Shaping a small helical binder to an NlpC/P60 protein

A protein surface that mixes aromatic rings, charged side chains and exposed loop backbone poses a chemical puzzle. A binder has to cover the greasy parts without stranding polar groups away from water, and it has to fit closely without crowding. The site here, on an NlpC/P60 domain-containing protein from Verrucomicrobiales, is such a surface, built mostly from loops. All structures and binding outcomes below are computed predictions, and none is an experimental measurement.

Target sequence: MALASSCARHGVSPRVSSSRATLVHGRASAPWDAPPAVRRAISAANRIQGKPYKWGGGHARLNDWGYDCSGATSYVLRNAGLIQGQMPSRGFLRYGRRGHGDWITVCAQNGHVFLLIAGLRFDTQGKYRQDGPRWRAYPRSTRGYVLRHPPGL

Starting binder, 64 residues: QDEKYYKQNLKDLRKILGDKLFKEFMKAYKKSGIKKKYPKSGRALNDYARKEKMKNPKYRDLFQ

The predicted pose of the binder on its target:
Amino acid sequence: MALASSCARHGVSPRVSSSRATLVHGRASAPWDAPPAVRRAISAANRIQGKPYKWGGGHARLNDWGYDCSGATSYVLRNAGLIQGQMPSRGFLRYGRRGHGDWITVCAQNGHVFLLIAGLRFDTQGKYRQDGPRWRAYPRSTRGYVLRHPPGL
Amino acid sequence: QDEKYYKQNLKDLRKILGDKLFKEFMKAYKKSGIKKKYPKSGRALNDYARKEKMKNPKYRDLFQ
Repeated sequence: MALASSCARHGVSPRVSSSRATLVHGRASAPWDAPPAVRRAISAANRIQGKPYKWGGGHARLNDWGYDCSGATSYVLRNAGLIQGQMPSRGFLRYGRRGHGDWITVCAQNGHVFLLIAGLRFDTQGKYRQDGPRWRAYPRSTRGYVLRHPPGL
Repeated sequence: QDEKYYKQNLKDLRKILGDKLFKEFMKAYKKSGIKKKYPKSGRALNDYARKEKMKNPKYRDLFQ
């Protein structure tokens, strides 16, 4: 939305107007108009989809057998070229630009972080022992989270 | 390959905790009896580590 002022003709300006990813059997497909970094993020998330929750997972090694919340988030963003290295949940509190992104939002607080990517949630926190990095169909409130996004996404 | 996961978990926990806390953690793990019941099990070690992180204040804020 480089034309935010042009949207004023209707008095409504949805800043997020990108196509949404589709999710089938735990695997997300990027929409046709997804920028390259978003495609890489979705592909990375798919590669770790369904792995177990592992305390410290993804921090000592990028390719791990399990991930915690910030390790999974770091895995996805690093493989997308949107961060270097790894960081804990609190590190994402100041990442990028403030607010909801057009394509990627990092939802961070002390103790937890998750991603919104092209309309889908990628989160290590689940229900009934389904912890670990996974595309999650059920919604999660962002109340209490600081929202951050990569510049331009 | 649960034994491979066990060896990786030990290396990763040592890096996360540092030498002093890692020694304390492993002493408690051994005392728990889980190591004896499930020797060289990466899943058993990980499950124990998750539980201890959640309930022990000295670990609670490390890497989440």

At the start, the binder's first helix lies against target W65 and the stretch from K54 to R61, with binder D12 forming salt bridges to target K54 and R61. The third helix meets target Y53 and W55, and the binder's last residue reaches target S89 and G111. Each candidate carries one or more replacements and is compared with the template, the best design so far.

The first candidate, L62F, is about as likely to bind as the starting design, by the model. In the binder's fourth helix, leucine and phenylalanine both hydrogen bond to target W55 through their backbone. That bond needs no particular side chain, which may explain the indifference. The template keeps leucine.

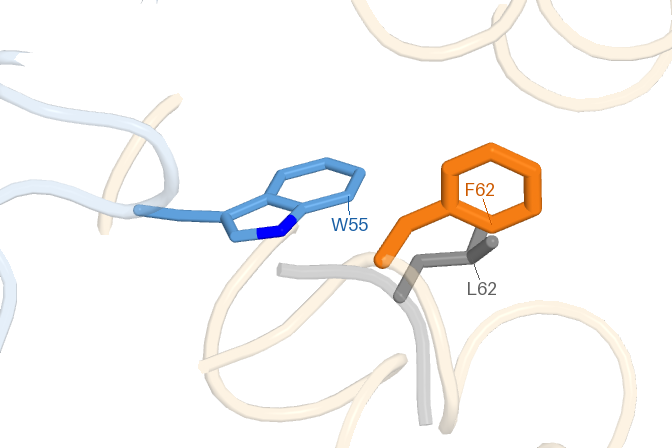
L62F beside target W55, with the old side chain gray, the new one orange and target residues blue. Dashes in these pictures mark polar contacts in a single prediction; some don't hold up in repeat predictions, and the text doesn't count them.

Next door, F63I makes binding more likely in the model. Phenylalanine packs against target H59. Isoleucine keeps that contact, adds target P88 and makes a backbone hydrogen bond to target W55, while binder L62 loses its own. The compact, branched side chain probably seats this end of the helix better. I63 enters the template.

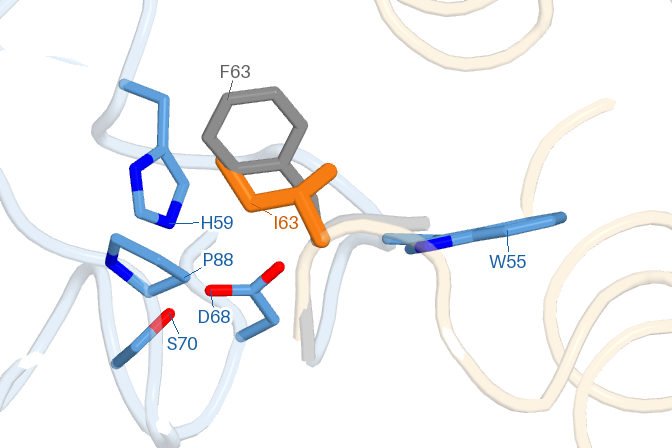
F63I with target W55, H59, S70 and P88.

Q8G, A49I and R50Y together give a candidate that the model finds far less likely to bind. In the template, binder Q8 rests on target R61, A49 grazes target W55, and R50 lies on target Y53 and pairs with D131. The candidate cannot be placed reliably on the target, so there are no new contacts to read, and no single replacement can be blamed. None is kept.

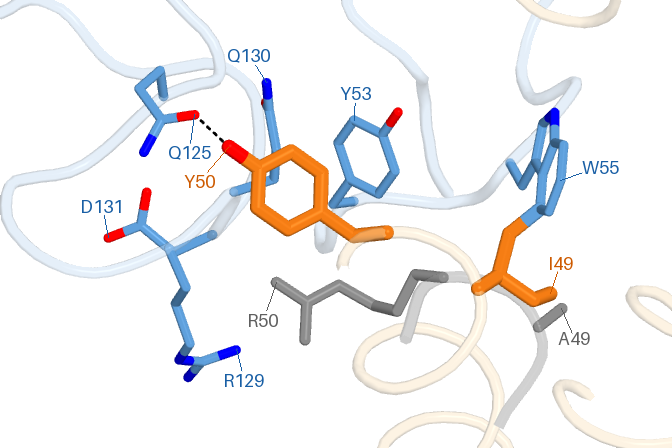
R50Y and A49I near target Y53, W55 and D131.

With Q64E, at the binder's C-terminus, the predicted chance of binding is essentially unchanged. Both residues pack on target G111, and the backbone hydrogen bonding moves from target S70 to S89. The added negative charge finds no salt-bridge partner, and glutamine stays.

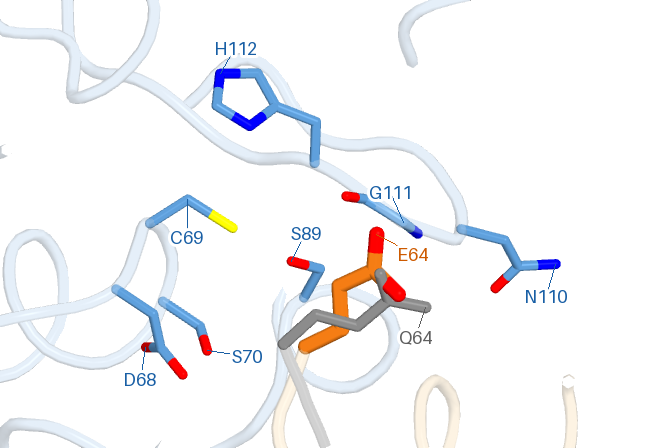
Q64E among target S70, S89 and G111.

A49G, in the third helix, is far more likely to bind, according to the model. Glycine, like alanine, only brushes target W55, while binder N9 gains hydrogen bonds to target K54 and W65. Glycine usually costs a helix some stability, so the likely explanation is space: removing the methyl group may let the binder settle around the tryptophan. This candidate becomes the template.

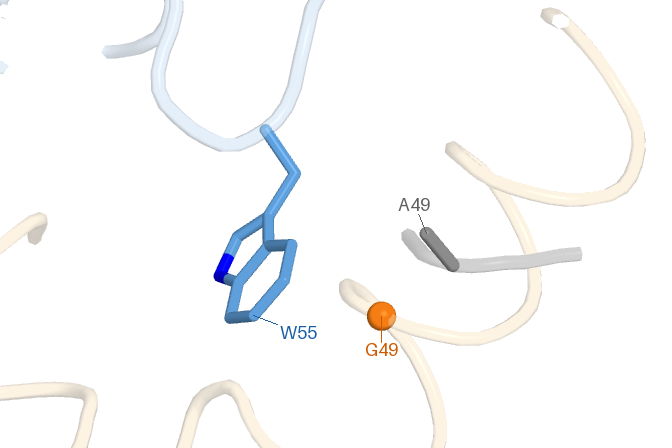
A49G next to target W55.

Y5R leaves the modelled likelihood of binding about where it is. Near the start of the first helix, arginine packs on target W65 as tyrosine does, and binder Q8 picks up a hydrogen bond to target K54. An aromatic ring seems unnecessary here. The template is unchanged.

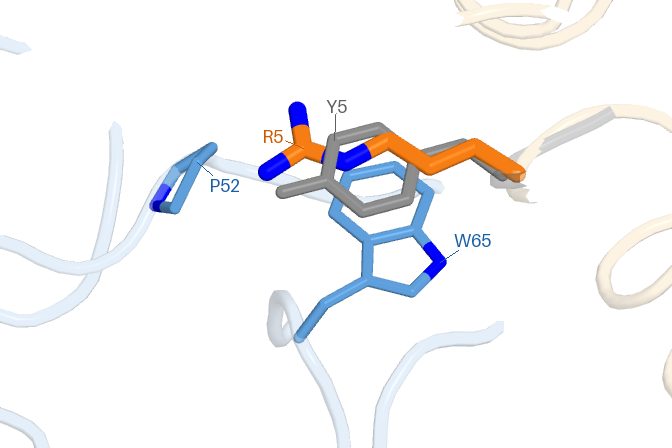
Y5R with target P52 and W65.

Under G49Q, the model rates binding far less likely. Glutamine gains a hydrogen bond to the backbone of target W55, which glycine only grazes, but binder F25 loses contact with that tryptophan and binder R60 leaves target N110 and G111. The side chain appears to wedge the surfaces apart, at a cost the new bond cannot repay. Glycine stays.

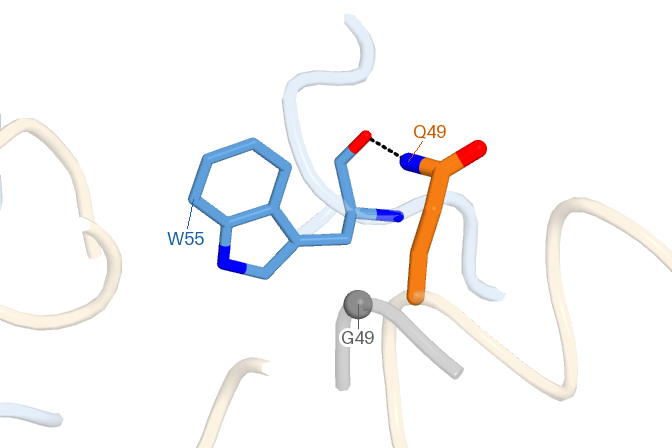
G49Q beside target W55.

The Q64F candidate is less likely to bind, by the model. Phenylalanine keeps the backbone bonds to target S89 and the packing on G111, and it reaches target W55. It gives up glutamine's hydrogen bond to target Y53, and binder D61 loses a backbone bond to target R90. The rigid ring may fit this corner awkwardly, and it is not adopted.

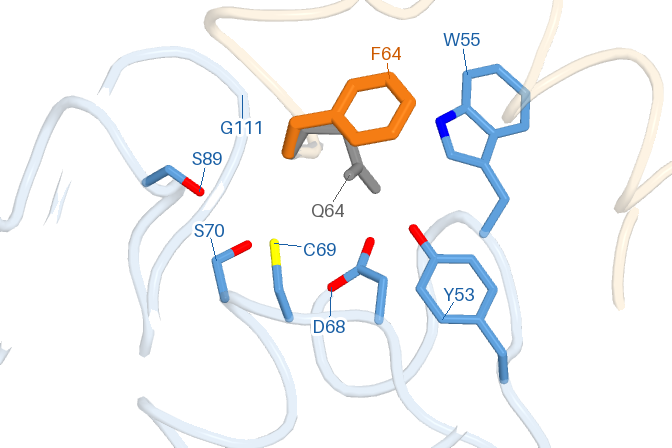
Q64F among target Y53, W55, S89 and G111.

F25Q, in the second helix, makes the binder far less likely to bind in the model. Both side chains touch target W55, but a polar amide is probably a poor substitute for an aromatic ring against tryptophan. Binder N9 also shifts away from target W65. Phenylalanine may support the binder's own core as well, and it remains.

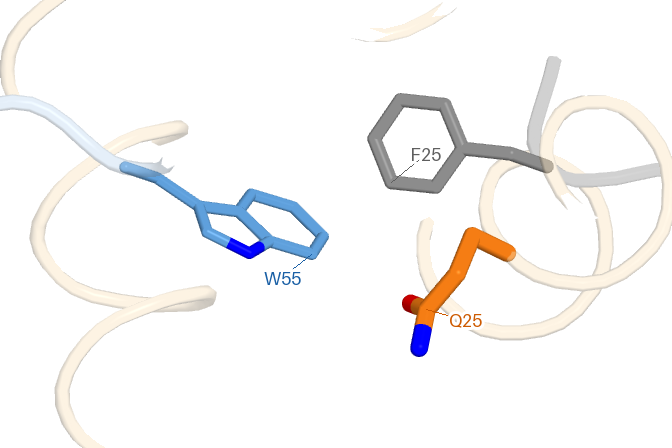
F25Q against target W55.

With L13F, predicted binding becomes less likely. This first-helix position packs on target W55 before and after. Binder R50 and Q64 gain contacts with the tryptophan, while binder N9 loses its hydrogen bonds to target K54 and W65. The larger ring seems to rearrange an already snug fit, so leucine stays.

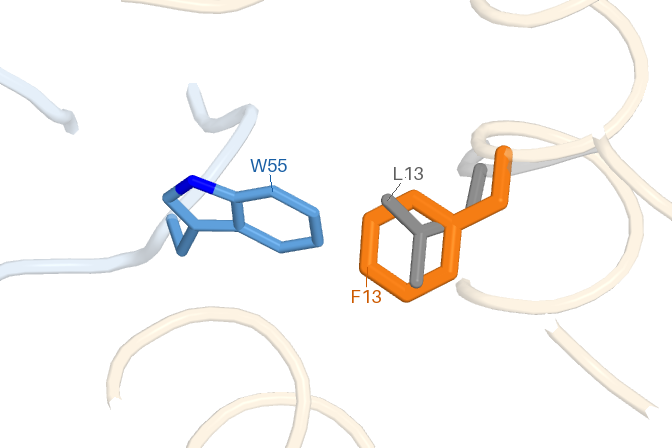
L13F against target W55.

For Y5N, the model sees no real change in the likelihood of binding. Asparagine touches target W65 just as tyrosine does, and the other contacts hold. With arginine also tolerated, this position appears undemanding. The template keeps tyrosine.

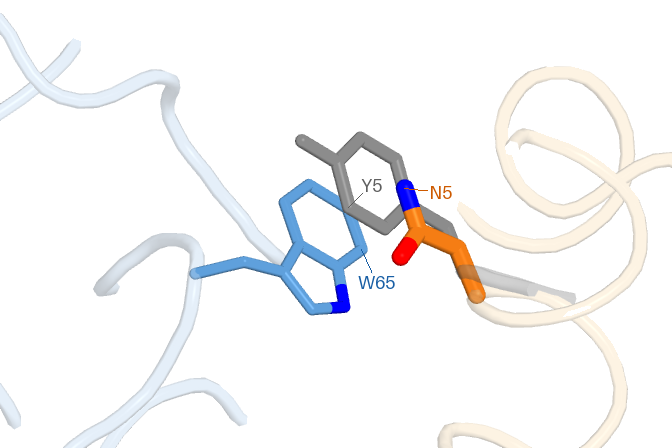
Y5N beside target W65.

G49F comes out far less likely to bind, by the model. Where glycine lightly touches target W55, phenylalanine leaves the binder with no dependable predicted placement. Like the glutamine result, this suggests that the tryptophan needs the space a side chain would fill. Glycine is retained.

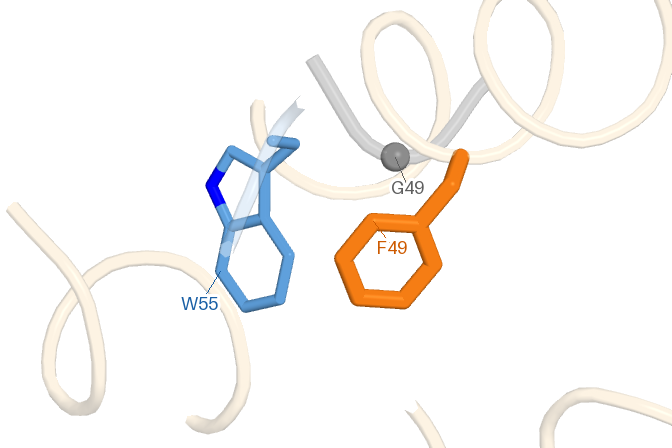
G49F next to target W55.

R50I yields a binder that the model considers more likely to bind. Isoleucine keeps arginine's packing on target Y53 and gives up the salt bridge to target D131. One helical turn along, binder M54 now packs on target Y53, W55 and Q130. Exposed salt bridges often contribute little because water competes for both charges, so a nonpolar patch over the tyrosine is plausibly the better trade. I50 joins the template.

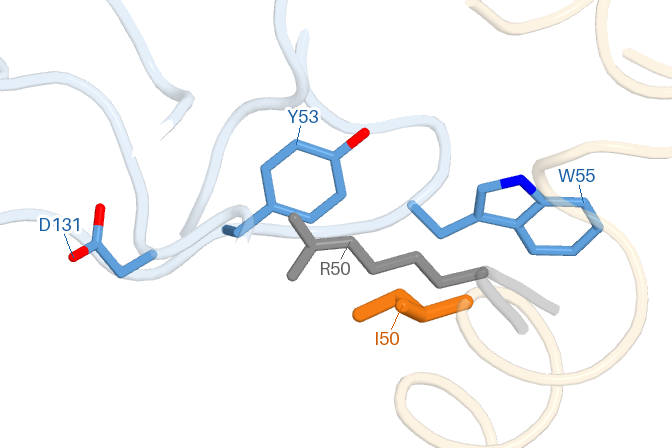
R50I with target Y53, W55 and D131.

Combining Y5I, K15F and K53M makes binding far less likely, by the model. Each new side chain keeps its predecessor's target partner: W65, A60 and W55, respectively. Binder M54 loses its packing on target Y53 and W55, and binder N9 its bond to target K54. These contacts do not reveal which replacement does the damage, and all are dropped.

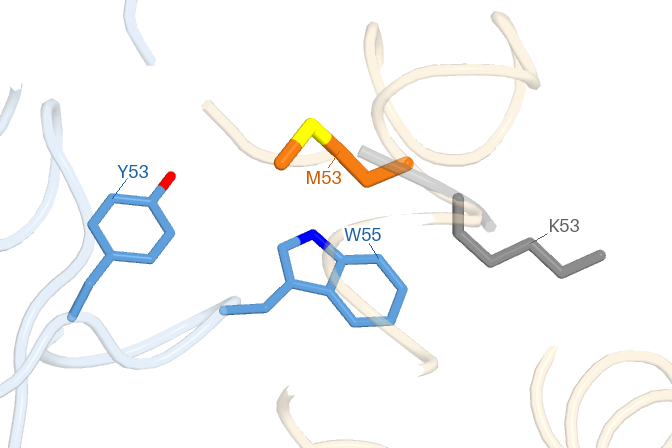
K53M near target Y53 and W55.

N46T, in the third helix, is predicted to be less likely to bind. Asparagine hydrogen bonds to the backbone of target Y53 and W55 and packs on K54 between them. Threonine keeps only the W55 bond. An amide can donate and accept hydrogen bonds through separate atoms, so it probably spans this loop better than a short hydroxyl side chain. Asparagine stays.

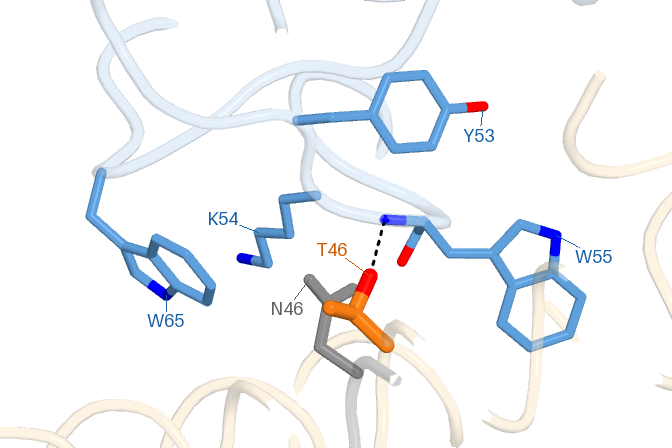
N46T alongside target Y53, K54 and W55.

A candidate with Y5R, K53S and Q64L is more likely to bind, the model finds. Binder R5 packs on target W65 as tyrosine does. Serine replaces lysine's packing on target W55 with a hydrogen bond. Leucine gives up glutamine's bond to target Y53, keeps the backbone bonds to S89, and packs on W55, D68 and G111, perhaps more adaptably than phenylalanine. Binder N9 loses its hydrogen bonds here too, so they seem dispensable. Y5R alone is neutral on an earlier template, which hints at the other replacements, but neither is tested alone. All are carried forward.

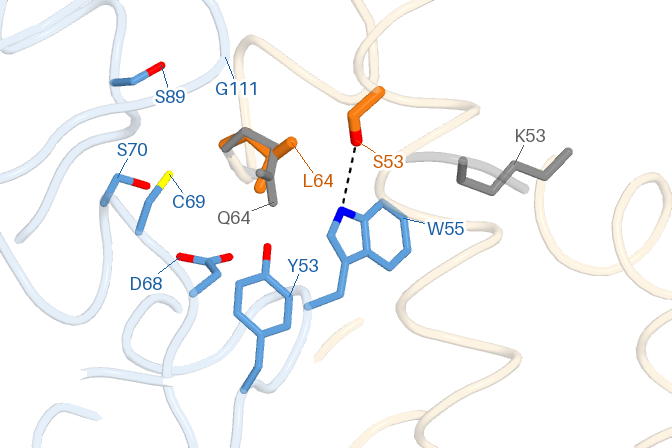
Q64L and K53S with target Y53, W55, D68, S89 and G111.

This candidate is the best overall. It differs from the start by Y5R, A49G, R50I, K53S, F63I and Q64L, and the model finds it far more likely to bind, with a confidently predicted interface.

Final binder: QDEKRYKQNLKDLRKILGDKLFKEFMKAYKKSGIKKKYPKSGRALNDYGIKESMKNPKYRDLIL

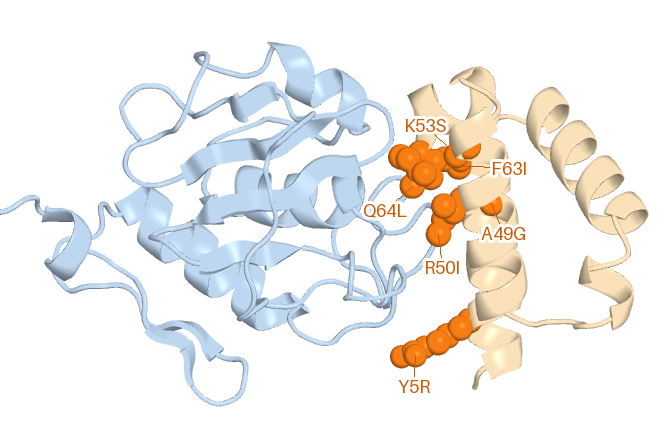
The final complex, with the target pale blue, the binder pale orange and side chains that differ from the start as orange spheres.

Above all, the predictions favor a well-fitted pocket for target W55, with leucine at binder position 13, phenylalanine at 25 and glycine at 49 to leave room. They favor asparagine at binder 46 to hydrogen bond the loop backbone, isoleucine at 50 over target Y53, and isoleucine at 63. Serine at 53 and leucine at 64 are supported only in combination. Binder D12 and D61 form salt bridges in the final model, though neither is varied, and positions 5 and 62 tolerate the single replacements tried. The choices to avoid, by the model, are bulk at 49, a polar amide at 25, threonine at 46, and phenylalanine at 13 or 64.